# Nanobody design against a PRC-barrel domain protein

Target, a PRC-barrel domain-containing protein from Methanobacteriales: MRIVEEMVGKEVLDSSAKVIGKVKDVEVDIESQAIESLVLGKGGISEGLGLSKGETIVPYEMVKKIGDKILLKGPEE

Starting nanobody: QVQLQESGGGLVQAGGSLRLSCAASGRTDILNFMGWFRQAPGKEREFVAAVFRSRDRTYYADSVKGRFTISRDNAKNTVFLQMNSLKPEDTAVYYCAGIEGYIFPLGDSSVDYWGKGTQVTVSS

Predicted complex (target, then binder):
Amino acid sequence: MRIVEEMVGKEVLDSSAKVIGKVKDVEVDIESQAIESLVLGKGGISEGLGLSKGETIVPYEMVKKIGDKILLKGPEE
Amino acid sequence: QVQLQESGGGLVQAGGSLRLSCAASGRTDILNFMGWFRQAPGKEREFVAAVFRSRDRTYYADSVKGRFTISRDNAKNTVFLQMNSLKPEDTAVYYCAGIEGYIFPLGDSSVDYWGKGTQVTVSS
């Protein structure tokens, strides 16, 4: 149960290595016990100061690799 | 190109229910999210609910969680919004939205296709 340590705060990159945002939260379906999606924010400090913009939903099936950063699949992967 | 057509709006008393429908036609296979936004007079259009592909992955704005349910009938390319326990604050034009992207920034600029909108009015 180390989702916060493994995911929250990591940068998320699309398949072109463009930074999409940082993981703010993780949605889990309790009944299936599976991660459903990542919720991204624009950045830590700007969100804490009211300068942040809306959230971004990333379906978990779009995650390709989790390392120091989270890499997303391309459209056809 | 995709065309979206909403139906099911109307006038209802507070505490009542309505069911909105959105029929999609054209290249509907390119839509990864379908959902609903709404716009009350004098306010910005805001996210209400979305469903990802044909899965039961659904997403809701905090203001409607527990009251609204989104569902999708892929055989008919139709998305439904069941709205229960309606409040006067739910009064708005409800727009069907289609999103081609595999990720969904929660803002109206991320929407690729809009319906014409259907009016929902909740009287006190």

The site centres on the target strand from Thr56 to Pro59, the loop before it, helical Glu61 and Met62, and nearby Glu36. The nanobody's CDR3 pairs with the target backbone at Glu55 and Ile57, while CDR1 and CDR2 gather around target Pro59. Numbering is sequential along each chain, with no antibody scheme.

All structures and binding effects here are model predictions, not experimental findings. Each round mutates the incumbent, the best nanobody so far.

Round 1. The mutations are phenylalanine 33 to isoleucine, arginine 57 to histidine and tyrosine 59 to phenylalanine. The old residues touch target Pro59, Glu36 and Ile57, respectively. The model suggests that the set leaves affinity lower than before, and it is dropped. The variant has no reliable placement, so no single mutation can be blamed.

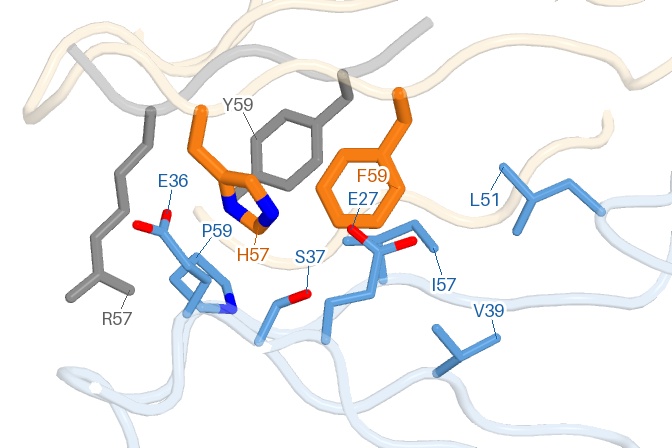
Arginine 57 to histidine and tyrosine 59 to phenylalanine near target Glu36 and Ile57, with old side chains gray, new ones orange and target residues blue. Only one of the repeated predictions is pictured each time, with dashes for its possible hydrogen bonds; the discussion ignores those that don't recur across predictions.

Round 2. Phenylalanine 33 to tyrosine and phenylalanine 52 to tyrosine alter rings resting on target Pro59, and proline 105 to threonine replaces a contact with target Thr56. Together they are predicted to help binding, and the variant becomes the incumbent. Tyr33 now lies against target Ile57, Tyr52 hydrogen-bonds to target Glu61, and Thr105 touches target Gly54 and hydrogen-bonds to Thr56. The binder's Arg57 also gains a salt bridge to target Glu61, while its Tyr102 leaves target Pro75. Hydroxyls finding polar partners may explain the gain, though none is tested alone.

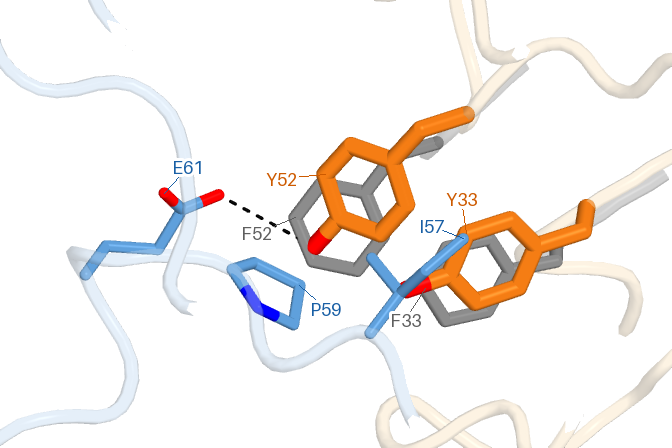
Phenylalanine 52 to tyrosine and phenylalanine 33 to tyrosine, with target Ile57, Pro59 and Glu61.

Round 3. This round combines tyrosine 33 to glutamate, tyrosine 59 to methionine, tyrosine 102 to aspartate and leucine 106 to aspartate. Tyr33 and Tyr59 touch target Ile57, Tyr102 touches target Met62, and Leu106 lies along target Leu51 to Glu55. Following these changes, the target is expected to be bound far worse than by the incumbent, which stays. No dependable pose emerges. Added carboxylates probably suit neither the hydrophobic patches nor the acidic residues around them.

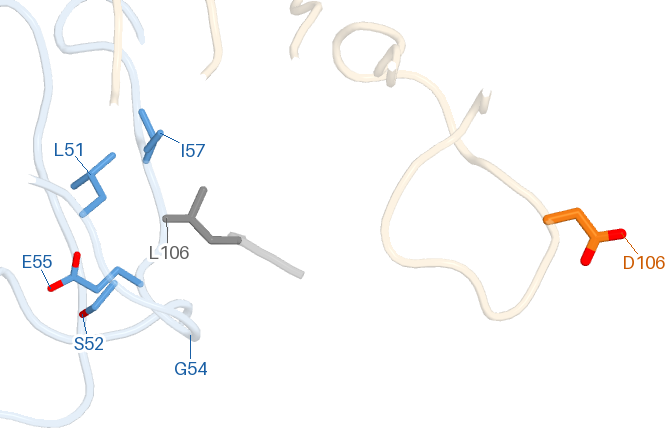
Leucine 106 to aspartate, overlaid on the incumbent's pose beside target Leu51, Glu55 and Ile57.

Round 4. Tyrosine 33 to glutamate is tried alone, replacing the ring on target Ile57. Compared with the incumbent, the variant shows a large predicted loss of affinity and is discarded. The model cannot place it with confidence. A charged side chain is likely a poor cover for isoleucine, and this mutation could by itself account for round 3.

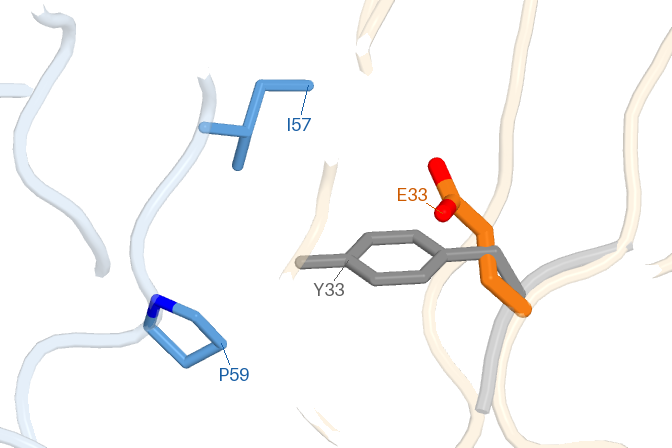
Tyrosine 33 to glutamate, overlaid on the incumbent's pose with target Ile57 and Pro59.

Round 5. Arginine 57 to serine replaces a residue that hydrogen-bonds to the backbone of target Glu36 and forms a salt bridge with Glu61. The model suggests that affinity stays about where it was, and the incumbent is unchanged. Serine only grazes target Glu36, so the arginine's contacts seem to be worth little overall, perhaps because water competes for them.

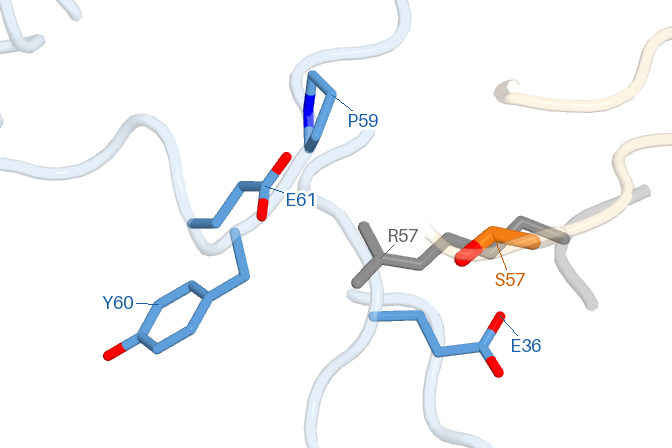
Arginine 57 to serine, with target Glu36 and Glu61.

Round 6. Tyrosine 59 to asparagine alters a residue spanning target Glu27, Ser37, Leu51 and Ile57. In the model it hinders binding severely and is not kept. No convincing complex forms, plausibly because a short amide cannot cover the surface that tyrosine does.

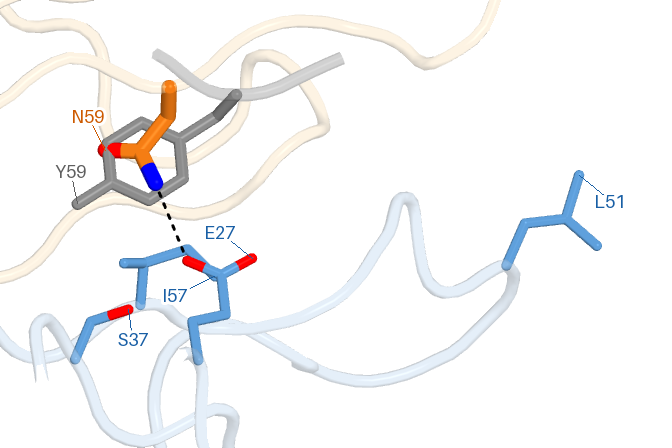
Tyrosine 59 to asparagine, with target Glu27, Ser37, Leu51 and Ile57.

Round 7. Tyrosine 102 to proline changes the CDR3 residue lying on target Met62. The target is predicted to be bound better, and this variant takes over as incumbent. Pro102 touches both Pro59 and Met62 of the target, and the binder's Ile103 now reaches Met62 too. The compact ring may fit this hydrophobic patch more closely while stiffening the loop.

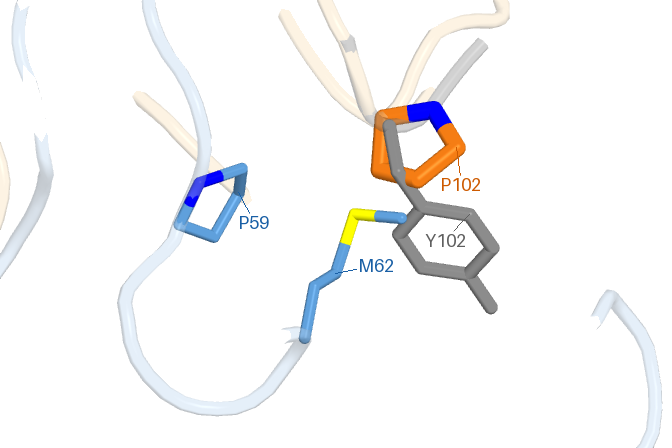
Tyrosine 102 to proline, with target Pro59 and Met62.

Round 8. The mutations are serine 54 to proline, arginine 57 to serine, glycine 107 to histidine and serine 109 to aspartate. Of the old residues, only Arg57 holds the target steadily, at Glu36 and Glu61. The variant shows a computed gain in affinity over the incumbent and replaces it. In a shifted pose, Ser57 hydrogen-bonds to target Glu36, and Pro54 makes no lasting contact. His107 leans on target Lys53, and Asp109 takes over the salt bridge to that lysine from the binder's Glu44. Engaging Lys53 from CDR3 is a plausible cause, but its share is not isolated.

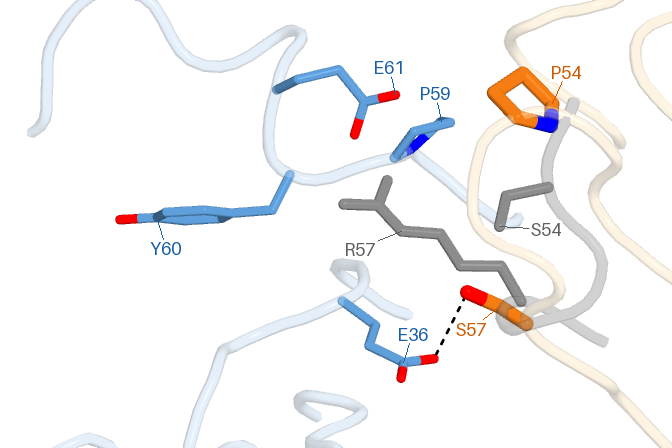
Arginine 57 to serine and serine 54 to proline, with target Glu36, Pro59 and Glu61.

Round 9. Tyrosine 33 to tryptophan enlarges the ring on target Ile57. The model suggests that this leaves affinity much as it was, so tyrosine stays. Tryptophan touches the same isoleucine, although the binder's Ser57 and Pro102 lose their contacts with target Glu36 and Pro59. The position appears to accept aromatic rings of different sizes.

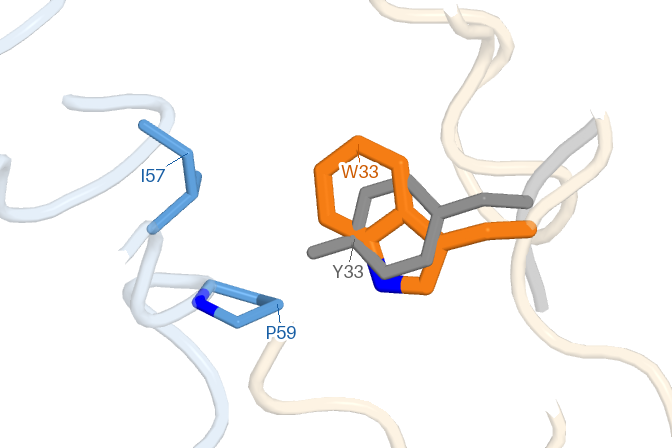
Tyrosine 33 to tryptophan, with target Ile57 and Pro59.

Round 10. Phenylalanine 104 to tyrosine adds a hydroxyl to a residue whose backbone pairs with that of target Ile57. It is predicted to hinder binding greatly and is rejected. The pose becomes uncertain. A backbone bond does not explain such sensitivity, though the ring may occupy a space that tolerates polar atoms poorly.

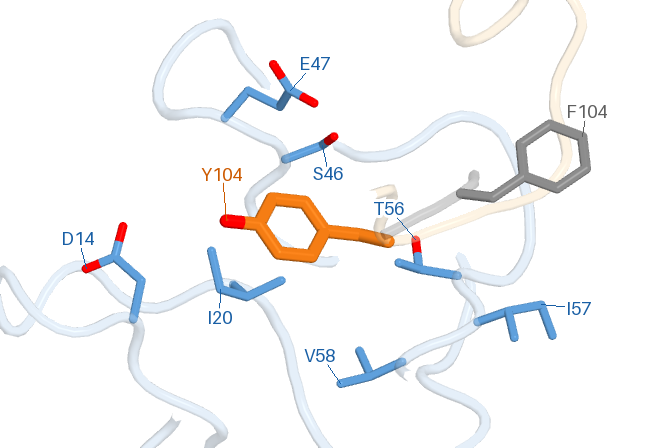
Phenylalanine 104 to tyrosine, overlaid on the incumbent's pose near target Ile20, Thr56, Ile57 and Val58.

Round 11. Isoleucine 99 to valine, glutamate 100 to lysine and aspartate 108 to glutamate alter CDR3 residues with no steady target contact. Afterwards the target is expected to be bound about as well as by the incumbent, which remains. The new residues also stay clear of the target, which probably explains why even a charge reversal goes unnoticed.

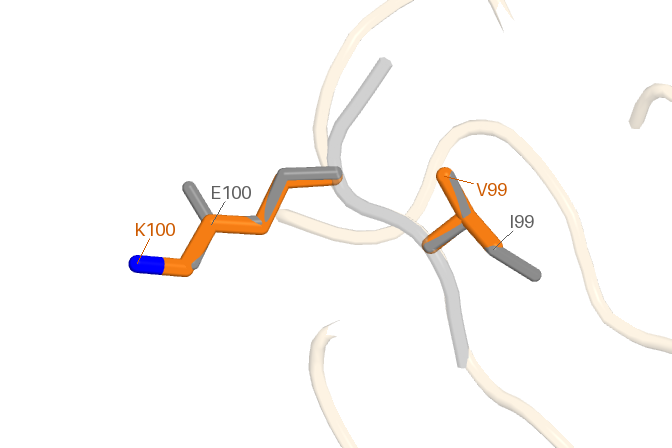
Isoleucine 99 to valine and glutamate 100 to lysine, with no target residue near enough to draw.

Round 12. Tyrosine 52 to phenylalanine, serine 57 to arginine and threonine 105 to phenylalanine replace residues that hydrogen-bond to target Glu61, Glu36 and Thr56, respectively. Against the incumbent, the variant shows a large predicted loss of affinity and is set aside. The pose moves: Phe52 keeps only target Pro59, Arg57 forms a salt bridge with target Glu27, and Phe105 rests on target Ile20 and Thr56. These contacts apparently cannot make up for the lost hydrogen bonds.

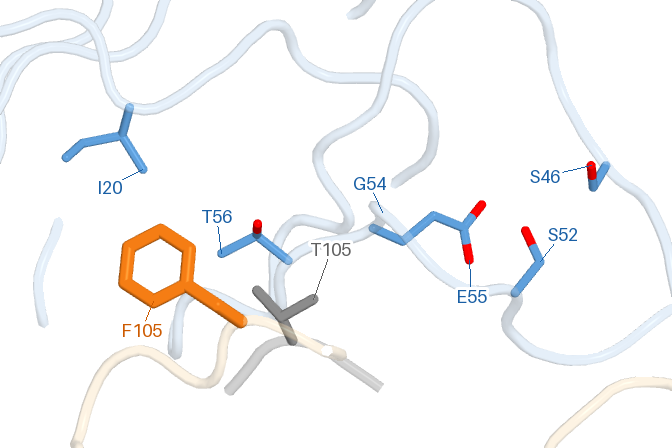
Threonine 105 to phenylalanine, with target Ile20, Gly54 and Thr56.

Round 13. The mutations are threonine 105 to isoleucine, leucine 106 to proline and histidine 107 to asparagine. Thr105 hydrogen-bonds to target Thr56, Leu106 pairs with the backbone of target Glu55, and His107 touches target Lys53. The model suggests that affinity ends up far lower, and the set is dropped. Ile105 and Pro106 still touch the target but make no hydrogen bonds, and Asn107 loses contact. Proline has no backbone NH, so broken strand pairing is one likely contributor.

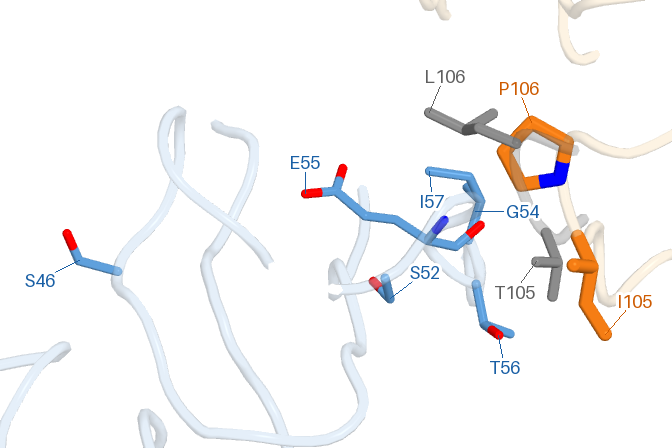
Threonine 105 to isoleucine and leucine 106 to proline, with target Gly54, Glu55 and Thr56.

Round 14. Tyrosine 33 to proline changes the CDR1 contact with target Ile57. It is computed to hinder binding severely, so the incumbent stands. There is no trustworthy pose. Proline lacks the reach of an aromatic side chain and may also distort the backbone.

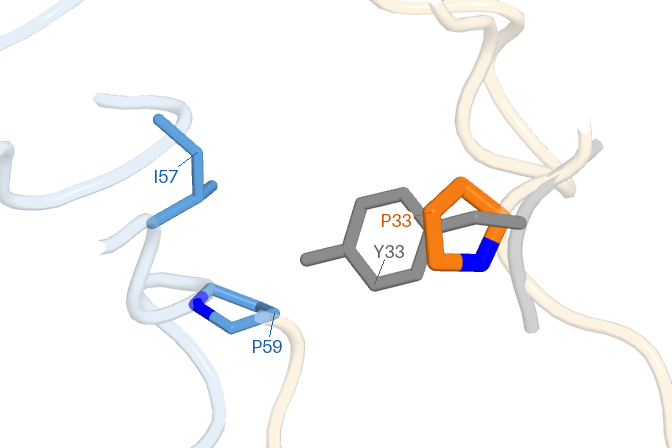
Tyrosine 33 to proline, overlaid on the incumbent's pose with target Ile57 and Pro59.

Round 15. This round makes isoleucine 103 to serine, phenylalanine 104 to lysine, threonine 105 to valine and aspartate 109 to glutamate. In that order, the old residues meet target Val58 and Met62, the Ile57 backbone, Thr56 and Lys53. The target is predicted to be bound far worse, and none is kept. The model finds no settled pose. Making positions 103 and 104 polar probably costs hydrophobic packing, but the effects cannot be separated.

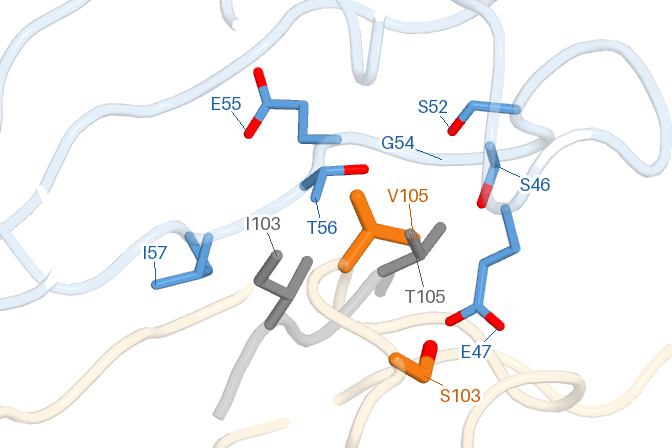
Threonine 105 to valine and isoleucine 103 to serine, overlaid on the incumbent's pose near target Gly54, Thr56 and Ile57.

Round 16. Phenylalanine 104 to histidine puts a smaller, more polar ring on the residue paired with target Ile57. Relative to the incumbent, it shows a large modelled loss of affinity and is discarded. Its placement is again unreliable. Together with the tyrosine and lysine variants, this suggests that the position needs a nonpolar side chain.

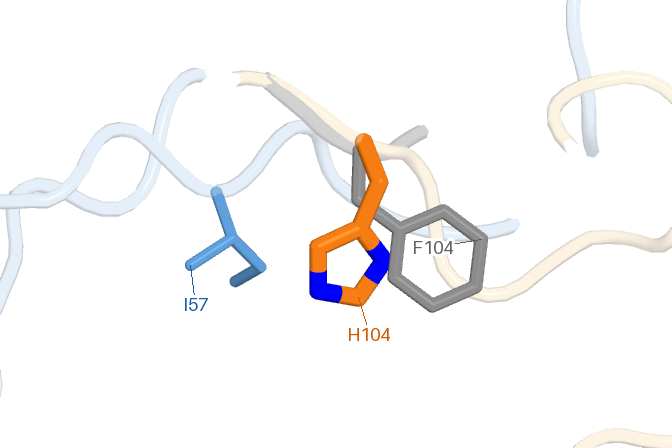
Phenylalanine 104 to histidine, with target Ile57.

Round 17. The mutations are tyrosine 33 to aspartate, serine 57 to arginine and tyrosine 59 to phenylalanine. Both tyrosines touch target Ile57, while Ser57 and Tyr59 hydrogen-bond to target Glu36 and Ser37, respectively. The model suggests that affinity falls far below the incumbent's, and the set is rejected. No firm pose results. Asp33 is a suspect given round 4, though losing the hydroxyls at 57 and 59 may also matter.

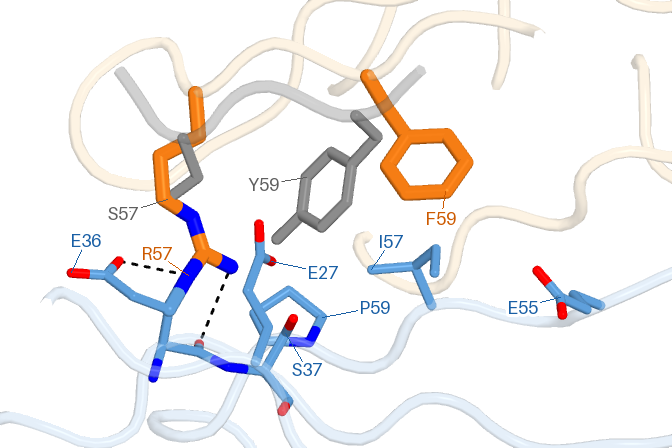
Tyrosine 59 to phenylalanine and serine 57 to arginine, with target Glu27, Glu36, Ser37 and Ile57.

Round 18. Leucine 106 to asparagine replaces a residue that pairs with the backbone of target Glu55 and lies against Glu55 and Ile57. It is predicted to hinder binding, and leucine stays. Asparagine keeps the backbone bond but loses the side-chain packing, and the binder's Phe104 touches target Ile57 in place of Tyr33. Leucine's hydrophobic bulk therefore seems to count alongside its backbone.

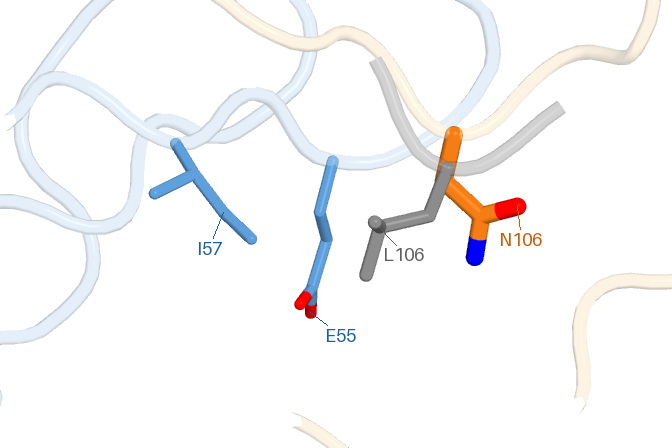
Leucine 106 to asparagine, with target Glu55 and Ile57.

The best design is the incumbent from round 8, which also carries the mutations of rounds 2 and 7. Its predicted binding is far better than the starting nanobody's, and the model is moderately confident of its interface.

Final nanobody: QVQLQESGGGLVQAGGSLRLSCAASGRTDILNYMGWFRQAPGKEREFVAAVYRPRDSTYYADSVKGRFTISRDNAKNTVFLQMNSLKPEDTAVYYCAGIEGPIFTLHDDSVDYWGKGTQVTVSS

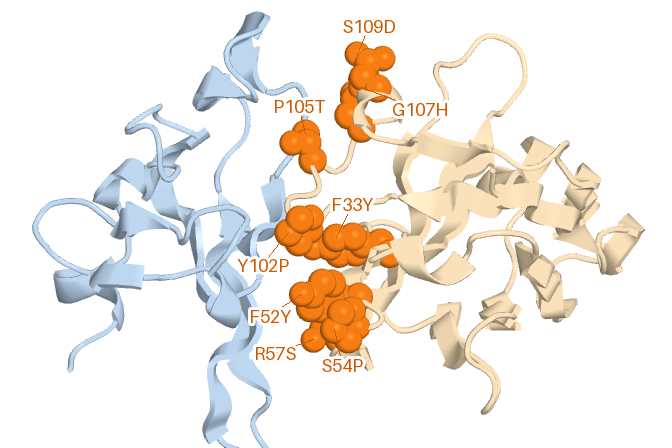
The final complex, with the target pale blue, the nanobody pale orange and side chains that differ from the start as orange spheres.

The predictions favor a CDR3 that pairs with the target backbone at Ile57 and Glu55 through the binder's Phe104 and Leu106, both nonpolar. Beside them, compact hydrophobic Pro102 and Ile103 cover target Val58, Pro59 and Met62. Target Ile57 is best met by an aromatic residue at binder position 33 and tyrosine at 59. The favored design also offers hydroxyls from Tyr52 and Thr105 to target Glu61 and Thr56, and meets target Lys53 with His107 and Asp109, though these are only tested in combinations. Position 57 does not appear to need a long cationic side chain.

The predictions argue against acidic residues or proline at binder position 33, a short polar residue at 59, polar groups at 104, and anything at 106 that gives up either the packing or the backbone hydrogen bond.